# Reading a nanobody interface, change by change

The starting design is a 114-residue nanobody modelled against a Pseudomonadota phage tail assembly chaperone protein (E, or 41 or 14), possibly just one domain of it.

Target: MNNNDMPTIELDYPIIRGTGDKAKEIKEFTLRRPMGGDLRGQSLIDISMAKVDALAVVLPRISNPVIHEHEVKNMDAADLMDVGLTIASFFTKAKHQLQAETAAIPTV

Starting design: QVQLQESGGGLVQAGGSLRLSCAASGSISNILYMGWYRQAPGKQREFVAISGILVDFYAGSVKGRFTISRDNAKNTVYLQMNSLEPEDTAVYYCNVKIFHKKYWGQGTQVTVSA

The predicted pose of the binder on its target:
């Protein structure tokens, strides 16, 4: 089984869709392994550093249920860090490029 | 199930150093990241440092004073805490993500006296 291919993000701060009595919570979602097309136009280091603009492009492409761009931009910083760290775990097969770029240490 | 064992906390004078350890055991397959949060009395839990596969992150308040490192053979994360200040006083919690689950330690007390 490919359990390592679809990690789960458990949100500390659920995404609310809709208003009033019809509001729904997204409490978690899974990520599939991104392919080159999913990463198009984005820096792998920006994704790994949990930069919101990069995650807002990639997350809608690989999440189930789909997490929309505006929802990523409103996501709690702790959840964004979890997302970025989790996506970066897929980059082990692209190790030569990313290993050379691990000097950056962003502040959350 | 996964168990986390934290150690290395204690009482230290300002300017001193401590090294925290957190060892993960049990059903360990693929650790995606390991790190530390802390909670002072009456405050919310706050991020300290996290070591991912490719990058490490530090809170601004500890950058340059704290160093995170991992021993992947032992499934253990370390936090070297130098130049400690009274405001670093808190319970420090180990945080580990394995595949789709986050695990938290029970916490270890760090107390920095003036």
């Amino acid at each position: 089984m490919n359990n390592n291919d679809m990690p789960t993000i458990e949100l500390d701060y659920p995404i609310i869709r809709g208003t009033g009595d019809k509001a729904k919570e997204i409490k978690e979602f899974t990520l599939r392994r991104p392919m080159g097309g999913d990463l198009r136009g984005q820096s792998l280091i920006d994704i790994s550093m949990a930069k919101v603009d990069a995650l807002a492009v990639v997350l809608p492409r690989i999440s189930n249920p789909v997490i929309h761009e505006h929802e990523v931009k409103n996501m709690d910083a702790a959840d964004l860090m979890d997302v970025g760290l989790t996506i970066a775990s897929f980059f082990t097969k692209a190790k030569h490029q990313l290993q050379a770029e691990t000097a950056a240490i962003p502040t959350v | 199930q996964v168990q986390l064992q934290e150690s290395g906390g204690g009482l230290v004078q300002a300017g001193g150093s401590l090294r925290l350890s957190c060892a993960a055991s049990g059903s360990i397959s693929n650790i995606l990241y390991m790190g530390w949060y802390r909670q002072a009395p009456g405050k919310q839990r706050e991020f300290v440092a996290i070591s991912g596969i490719l990058v490490d992150f530090y809170a601004g308040s500890v950058k340059g004073r704290f160093t995170i490192s991992r021993d992947n053979a032992k499934n253990t994360v370390y936090l070297q805490m130098n130049s400690l200040e009274p405001e670093d006083t808190a319970v420090y919690y180990c945080n580990v993500k394995i595949f789709h689950k986050k695990y938290w330690g029970q916490g270890t007390q760090v107390t920095v006296s003036a």

Residues are numbered sequentially along each chain, not by an antibody scheme. The binder's CDR1, CDR2 and framework Phe47 lie against the target's helical surface around Met49, Met81, Leu85 and Ser89. CDR3 reaches the target's N-terminal segment and the acids Asp12 and Asp82. Every structure and shift in binding here is computed, and none is measured.

## G52K

Problem: In CDR2, Gly52 only grazes target Leu85. What would you expect from G52K?

Solution: Expect much weaker predicted binding. The mutant has no reliable pose. There may be no room for a long, charged side chain here.

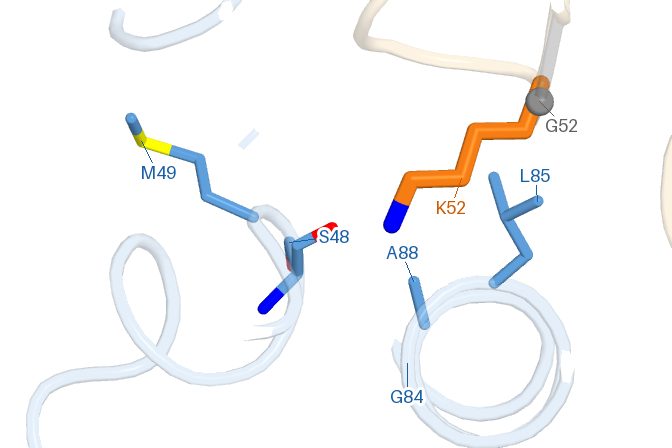
G52K laid onto the earlier pose near target Met49 and Leu85, with the old side chain gray, the new orange and target residues blue. Only one of the repeated predictions is pictured each time, with dashes for its possible hydrogen bonds; some don't hold up in repeat predictions, and the text doesn't count them.

## I53F

Problem: CDR2's Ile53 rests on target Ser89 and Thr92. Assess whether I53F damages binding.

Solution: It doesn't; predicted binding is stable. The pose shifts and Phe53 adds target Ala88, suggesting a site that accommodates bulk without rewarding it.

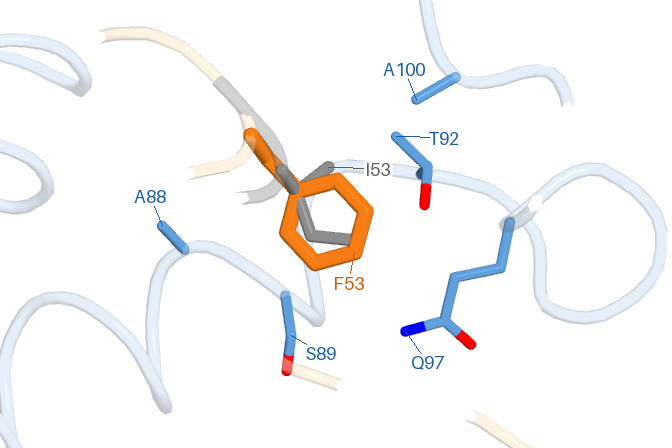
I53F near target Ala88, Ser89 and Thr92, with the old binder laid onto the new pose.

## F99L

Problem: CDR3's Phe99 leans on target Asn3. Does F99L strengthen, weaken or preserve binding?

Solution: Strengthens it greatly, by this prediction. In a shifted pose, Leu99 packs against target Asp5 and Pro7 and forms a backbone-to-backbone hydrogen bond with Thr8, though binder His100 leaves Pro7. Leucine probably fits better beside the target strand. This mutant becomes the running best.

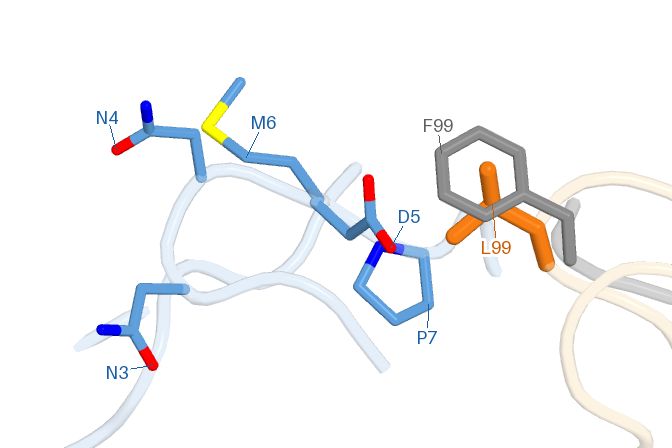
F99L beside target Asn3, Asp5 and Pro7.

## Y33N+I53S

Problem: CDR1's Tyr33 hydrogen-bonds to target Asp82 and covers Leu85, while binder Ile53 now touches target Ala88 and Ser89. Will Y33N+I53S engage the target more strongly?

Solution: No, less strongly, the model predicts. Asn33 keeps only target Leu85, and Ser53 hydrogen-bonds to the backbone of target Ala88 and Ser89. Those bonds apparently cannot repay the lost packing and Asp82 bond.

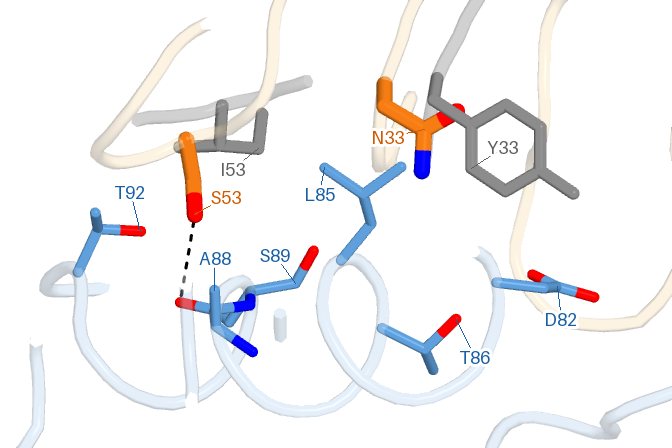
Y33N+I53S with target Asp82, Leu85, Ala88 and Ser89.

## Y33T+I53A+K102R

Problem: Binder Tyr33 holds target Asp82 and Leu85, Ile53 meets target Ala88 and Ser89, and CDR3's Lys102 pairs with target Asp12. How is binding affected by Y33T+I53A+K102R?

Solution: Negatively, as predicted. Thr33 retains only target Leu85, Ala53 only Ala88, and Arg102 moves its salt bridge to Asp82. Thinner coverage of the helix is a plausible cause, but no change is isolated.

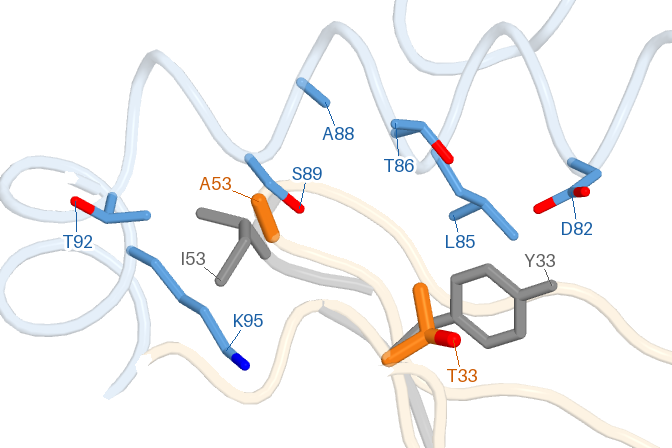
Y33T and I53A near target Asp82, Leu85 and Ala88.

## F57D

Problem: CDR2's Phe57 lies across target Met49, Met81 and Leu85. Is F57D likely to reinforce the interaction?

Solution: No, it is predicted to undermine it. Asp57 makes no lasting contact. A short, charged side chain is presumably a poor partner for this greasy patch.

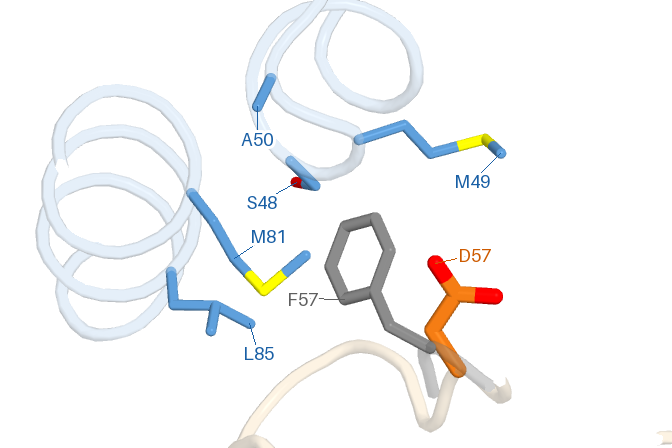
F57D facing target Met49, Met81 and Leu85.

## L32V+F57Q

Problem: CDR1's Leu32 touches target Met1 and Ser89, and binder Phe57 covers that greasy patch. What would you expect from L32V+F57Q?

Solution: Expect weaker computed binding. Val32 touches target Thr86 instead, Gln57 merely brushes the patch, and binder Leu99 loses its bond to target Thr8. Removing the ring probably hurts again, though Val32 may contribute.

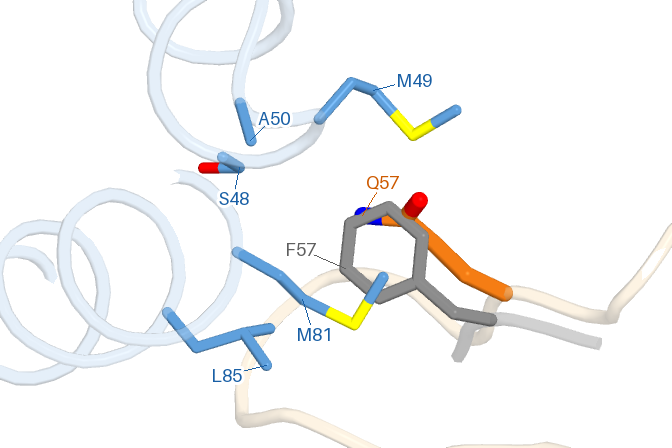
F57Q near target Ser48, Met49 and Met81.

## I53L+V55Y+K102L

Problem: Binder Ile53 meets target Ala88 and Ser89, CDR2's Val55 touches target Met49, and binder Lys102 pairs with target Asp12. Assess whether I53L+V55Y+K102L damages binding.

Solution: It does; predicted binding suffers. Leu53 packs against target Ser89 and Thr92, and Tyr55 adds a hydrogen bond to target Ser48, but Leu102 finds no stable partner. The missing salt bridge may outweigh the additions.

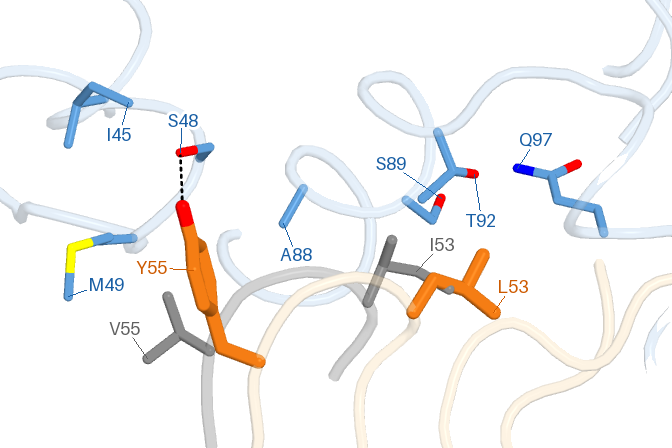
I53L and V55Y with target Ser48, Met49, Ser89 and Thr92.

## K97R+K101S

Problem: In CDR3, Lys97 bonds to the target's Thr8 backbone and Asp82, and Lys101 pairs with target Glu10. Does K97R+K101S strengthen, weaken or preserve binding?

Solution: Weakens it greatly, by this estimate. Arg97 keeps both links and adds target Thr86, while Ser101 scarcely reaches Glu10. The pose shifts, and binder His100 stops packing against target Thr8. Either arginine's bulk or the lost charge pair could be responsible.

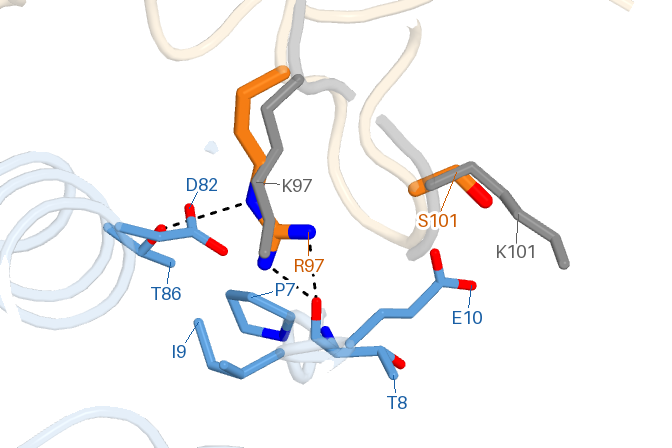
K97R+K101S among target Thr8, Glu10, Asp82 and Thr86.

## Y33V

Problem: Binder Tyr33 still bridges target Asp82 and Leu85. Will Y33V engage the target more strongly?

Solution: No, far less strongly in the prediction, which yields no trustworthy pose. Valine has neither the reach nor a hydrogen-bond donor, so this single change suggests that the ring is an anchor.

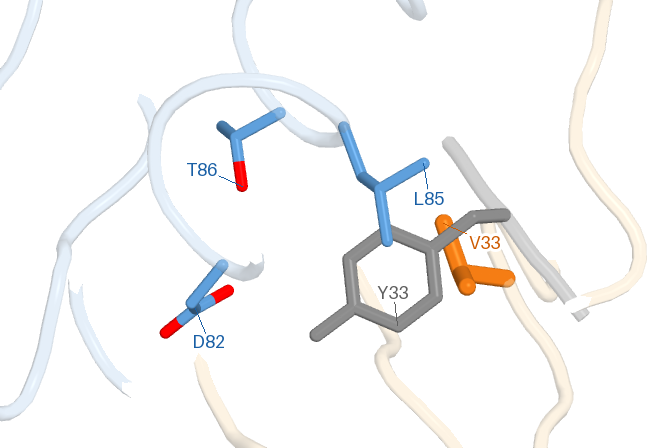
Y33V near target Asp82, Leu85 and Thr86.

## L99W

Problem: Binder Leu99 sits on target Asp5 and Pro7 and bonds to Thr8. How is binding affected by L99W?

Solution: Negatively, in the model. Trp99 keeps Pro7 and the backbone bond but loses Asp5. Like phenylalanine, it seems to fit less well than leucine.

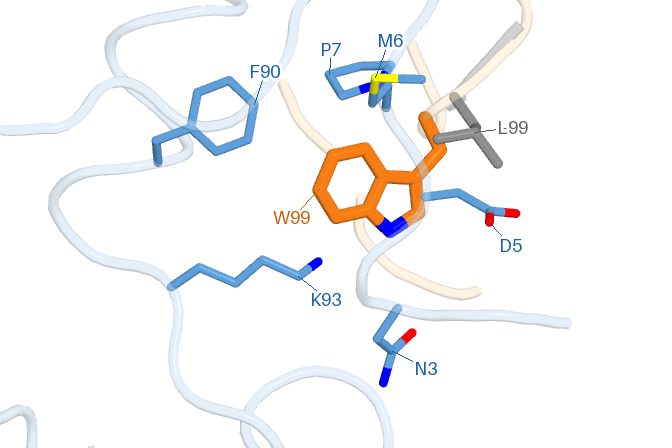
L99W beside target Asp5 and Pro7.

## N30F+L32I

Problem: In CDR1, Asn30 and Leu32 both touch target Met1, and Leu32 also meets Ser89. Is N30F+L32I likely to reinforce the interaction?

Solution: Yes, it is predicted to. Phe30 lies against target Met1, plausibly a better nonpolar match, and Ile32 adds target Thr86. Binder Lys97 also packs against Thr86, and Lys102 gains a bond to the target's Glu10 backbone. The credit cannot be divided, and both changes join the running best.

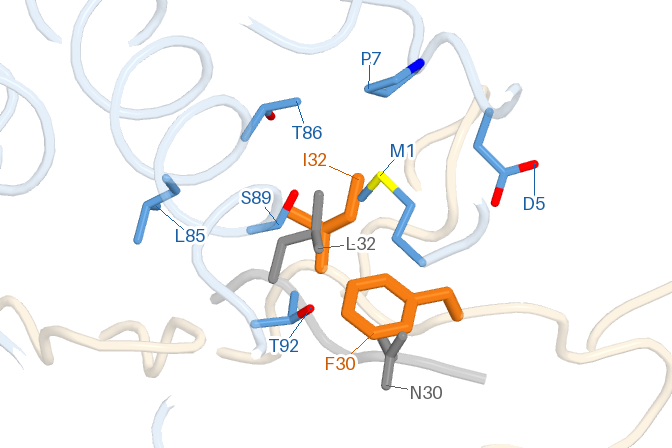
N30F+L32I with target Met1, Thr86 and Ser89.

## F30P+G52R+K101R

Problem: Binder Phe30 rests on target Met1, while Gly52 and Lys101 only skim target Leu85 and Glu10, respectively. What would you expect from F30P+G52R+K101R?

Solution: Expect far weaker predicted binding. No dependable pose emerges. Arg52 is a suspect, given G52K, though proline could also distort CDR1.

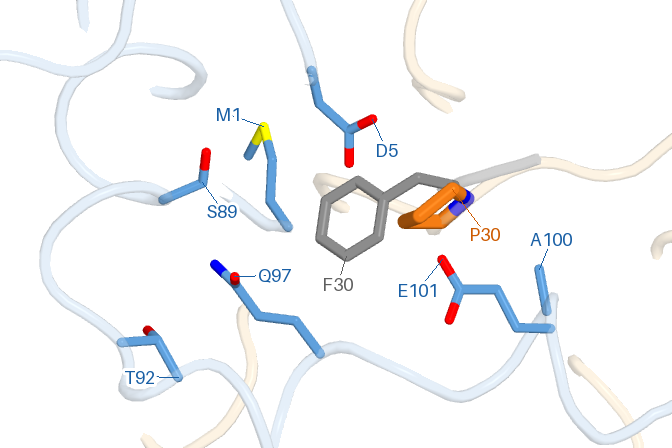
F30P near target Met1 and Asp5.

## I53V+F57H

Problem: Binder Ile53 touches target Ser89, and Phe57 covers target Met49, Met81 and Leu85. Assess whether I53V+F57H damages binding.

Solution: It doesn't; computed binding holds steady. In a shifted pose, Val53 meets target Ser89 and Thr92. His57 keeps all three partners and bonds to the target's Ser48 backbone. A flat ring may be what aspartate and glutamine lack.

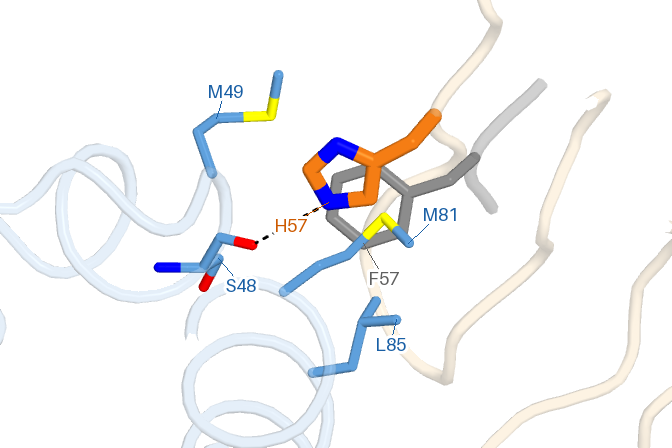
F57H with target Ser48, Met49, Met81 and Leu85.

## I53L+L99E

Problem: Binder Ile53 touches target Ser89, and Leu99 engages target Asp5, Pro7 and Thr8. Does I53L+L99E strengthen, weaken or preserve binding?

Solution: Weakens it sharply, by this prediction. Leu53 keeps Ser89, but Glu99 has no consistent contact. The pose shifts, and binder His100 loses its bond to target Thr8. An acid near target Asp5 is the likelier cause.

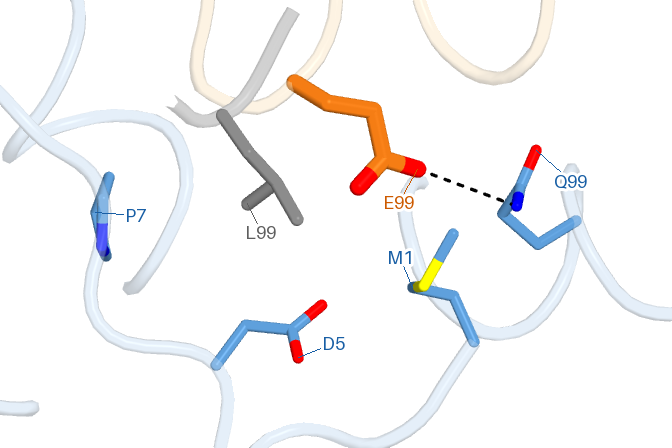
L99E near target Asp5 and Pro7.

## K101H

Problem: Binder Lys101 now hardly reaches target Glu10. Will K101H engage the target more strongly?

Solution: No, about as strongly, the model says. His101 hydrogen-bonds to Glu10, perhaps for little net gain because water competes for such bonds. The running best keeps its lysine.

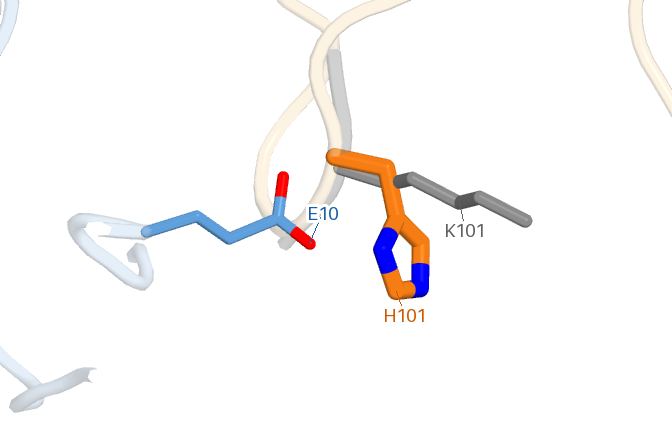
K101H beside target Glu10.

## F30R+K102E

Problem: Binder Phe30 touches target Met1, while Lys102 bonds to the target's Glu10 backbone and pairs with Asp12 and Asp82. How is binding affected by F30R+K102E?

Solution: Very negatively, as computed. The pose shifts, and Arg30 bonds to target Asp5 and Ser89 but approaches the target's positive Arg33. Glu102 loses its links and sits near target Asp82. Repulsion at either site could contribute.

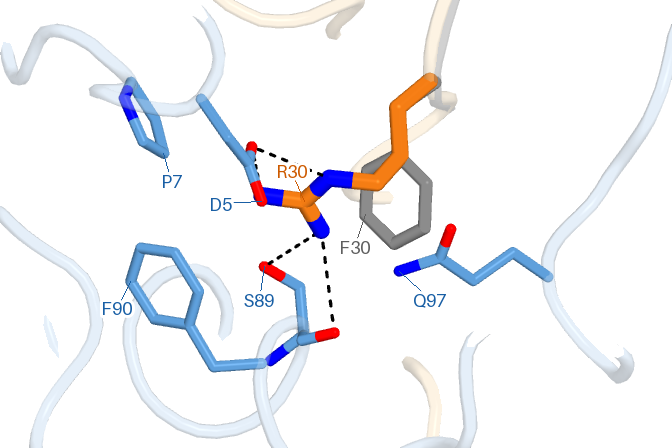
F30R near target Asp5 and Ser89, with the old binder laid onto the new pose.

## F30W

Problem: Binder Phe30 still lies on target Met1. Is F30W likely to reinforce the interaction?

Solution: No, it is predicted to undermine it. Trp30 trades Met1 for target Asp5 and Ser89, and binder Lys102 loses its backbone bonds with target Glu10. The larger ring seems to push the binder into a poorer pose.

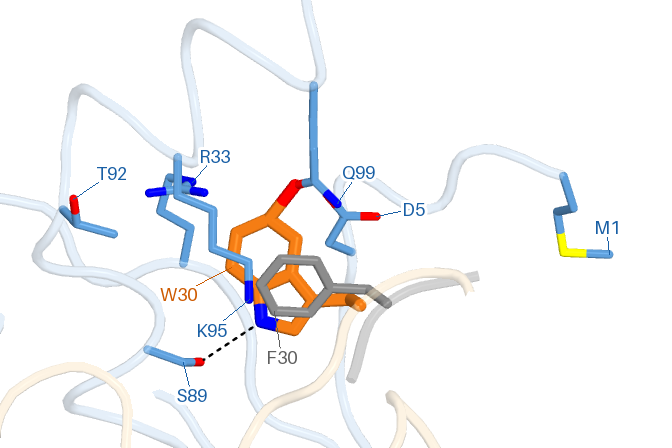
F30W near target Met1, Asp5 and Ser89.

## Y33W+I53L+K101H

Problem: Binder Tyr33 holds target Asp82 and Leu85, Ile53 touches target Ser89, and Lys101 grazes target Glu10. What would you expect from Y33W+I53L+K101H?

Solution: Expect stronger predicted binding. Trp33 keeps tyrosine's contacts, Leu53 adds target Thr92, and His101 bonds to Glu10, although binder Lys102 loses its bridge to target Asp82. Since K101H alone is neutral, broader packing by Trp33 or Leu53 may explain the gain, but neither is isolated. All three carry forward.

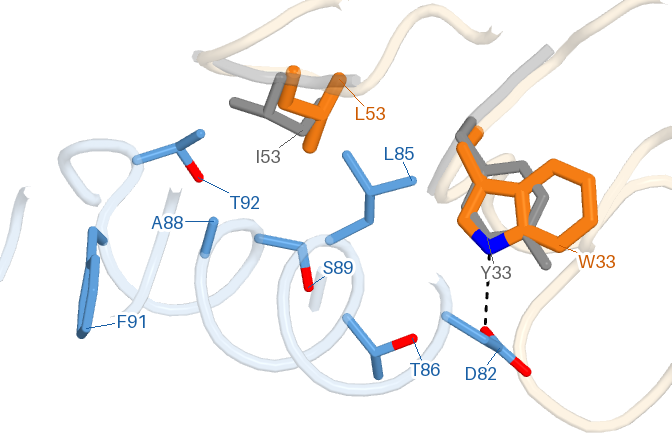
Y33W and I53L with target Asp82, Leu85, Ser89 and Thr92.

## What this target wants

The best design carries N30F+L32I+Y33W+I53L+F99L+K101H. Its modelled interface is confident, and its predicted binding is far better than the starting design's.

Final design: QVQLQESGGGLVQAGGSLRLSCAASGSISFIIWMGWYRQAPGKQREFVAISGLLVDFYAGSVKGRFTISRDNAKNTVYLQMNSLEPEDTAVYYCNVKILHHKYWGQGTQVTVSA

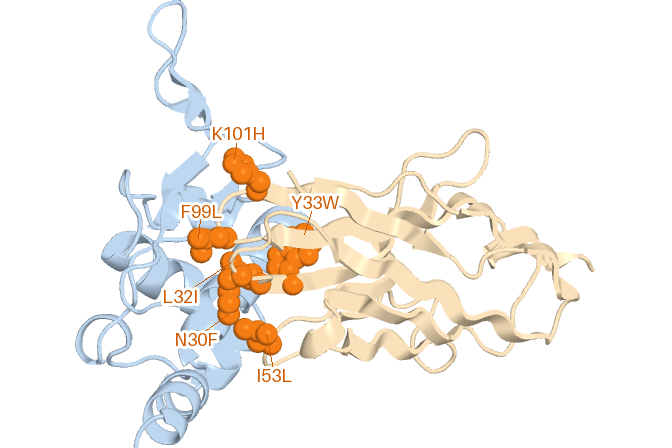
The final complex, with the target pale blue, the binder pale orange and side chains that differ from the start as orange spheres.

On the helical surface, the predictions favor a hydrogen-bonding aromatic at binder position 33, spanning target Asp82 and Leu85, and a ring at 57 over target Met49, Met81 and Leu85. Binder position 53 tolerates several nonpolar side chains, and Phe30 with Ile32 suits target Met1 and Thr86.

In CDR3, they favor leucine at 99 against target Pro7, with its backbone bonded to Thr8. They also support keeping lysines at 97 and 102 for target Asp82 and Asp12, although these are only replaced alongside other changes. Position 101 accepts lysine or histidine.

They argue against long, charged replacements for binder Gly52, small residues at 33, tryptophan at 30 or 99, and acids at 57, 99 or 102. Extra hydrogen bonds do not appear to make up for lost packing or salt bridges.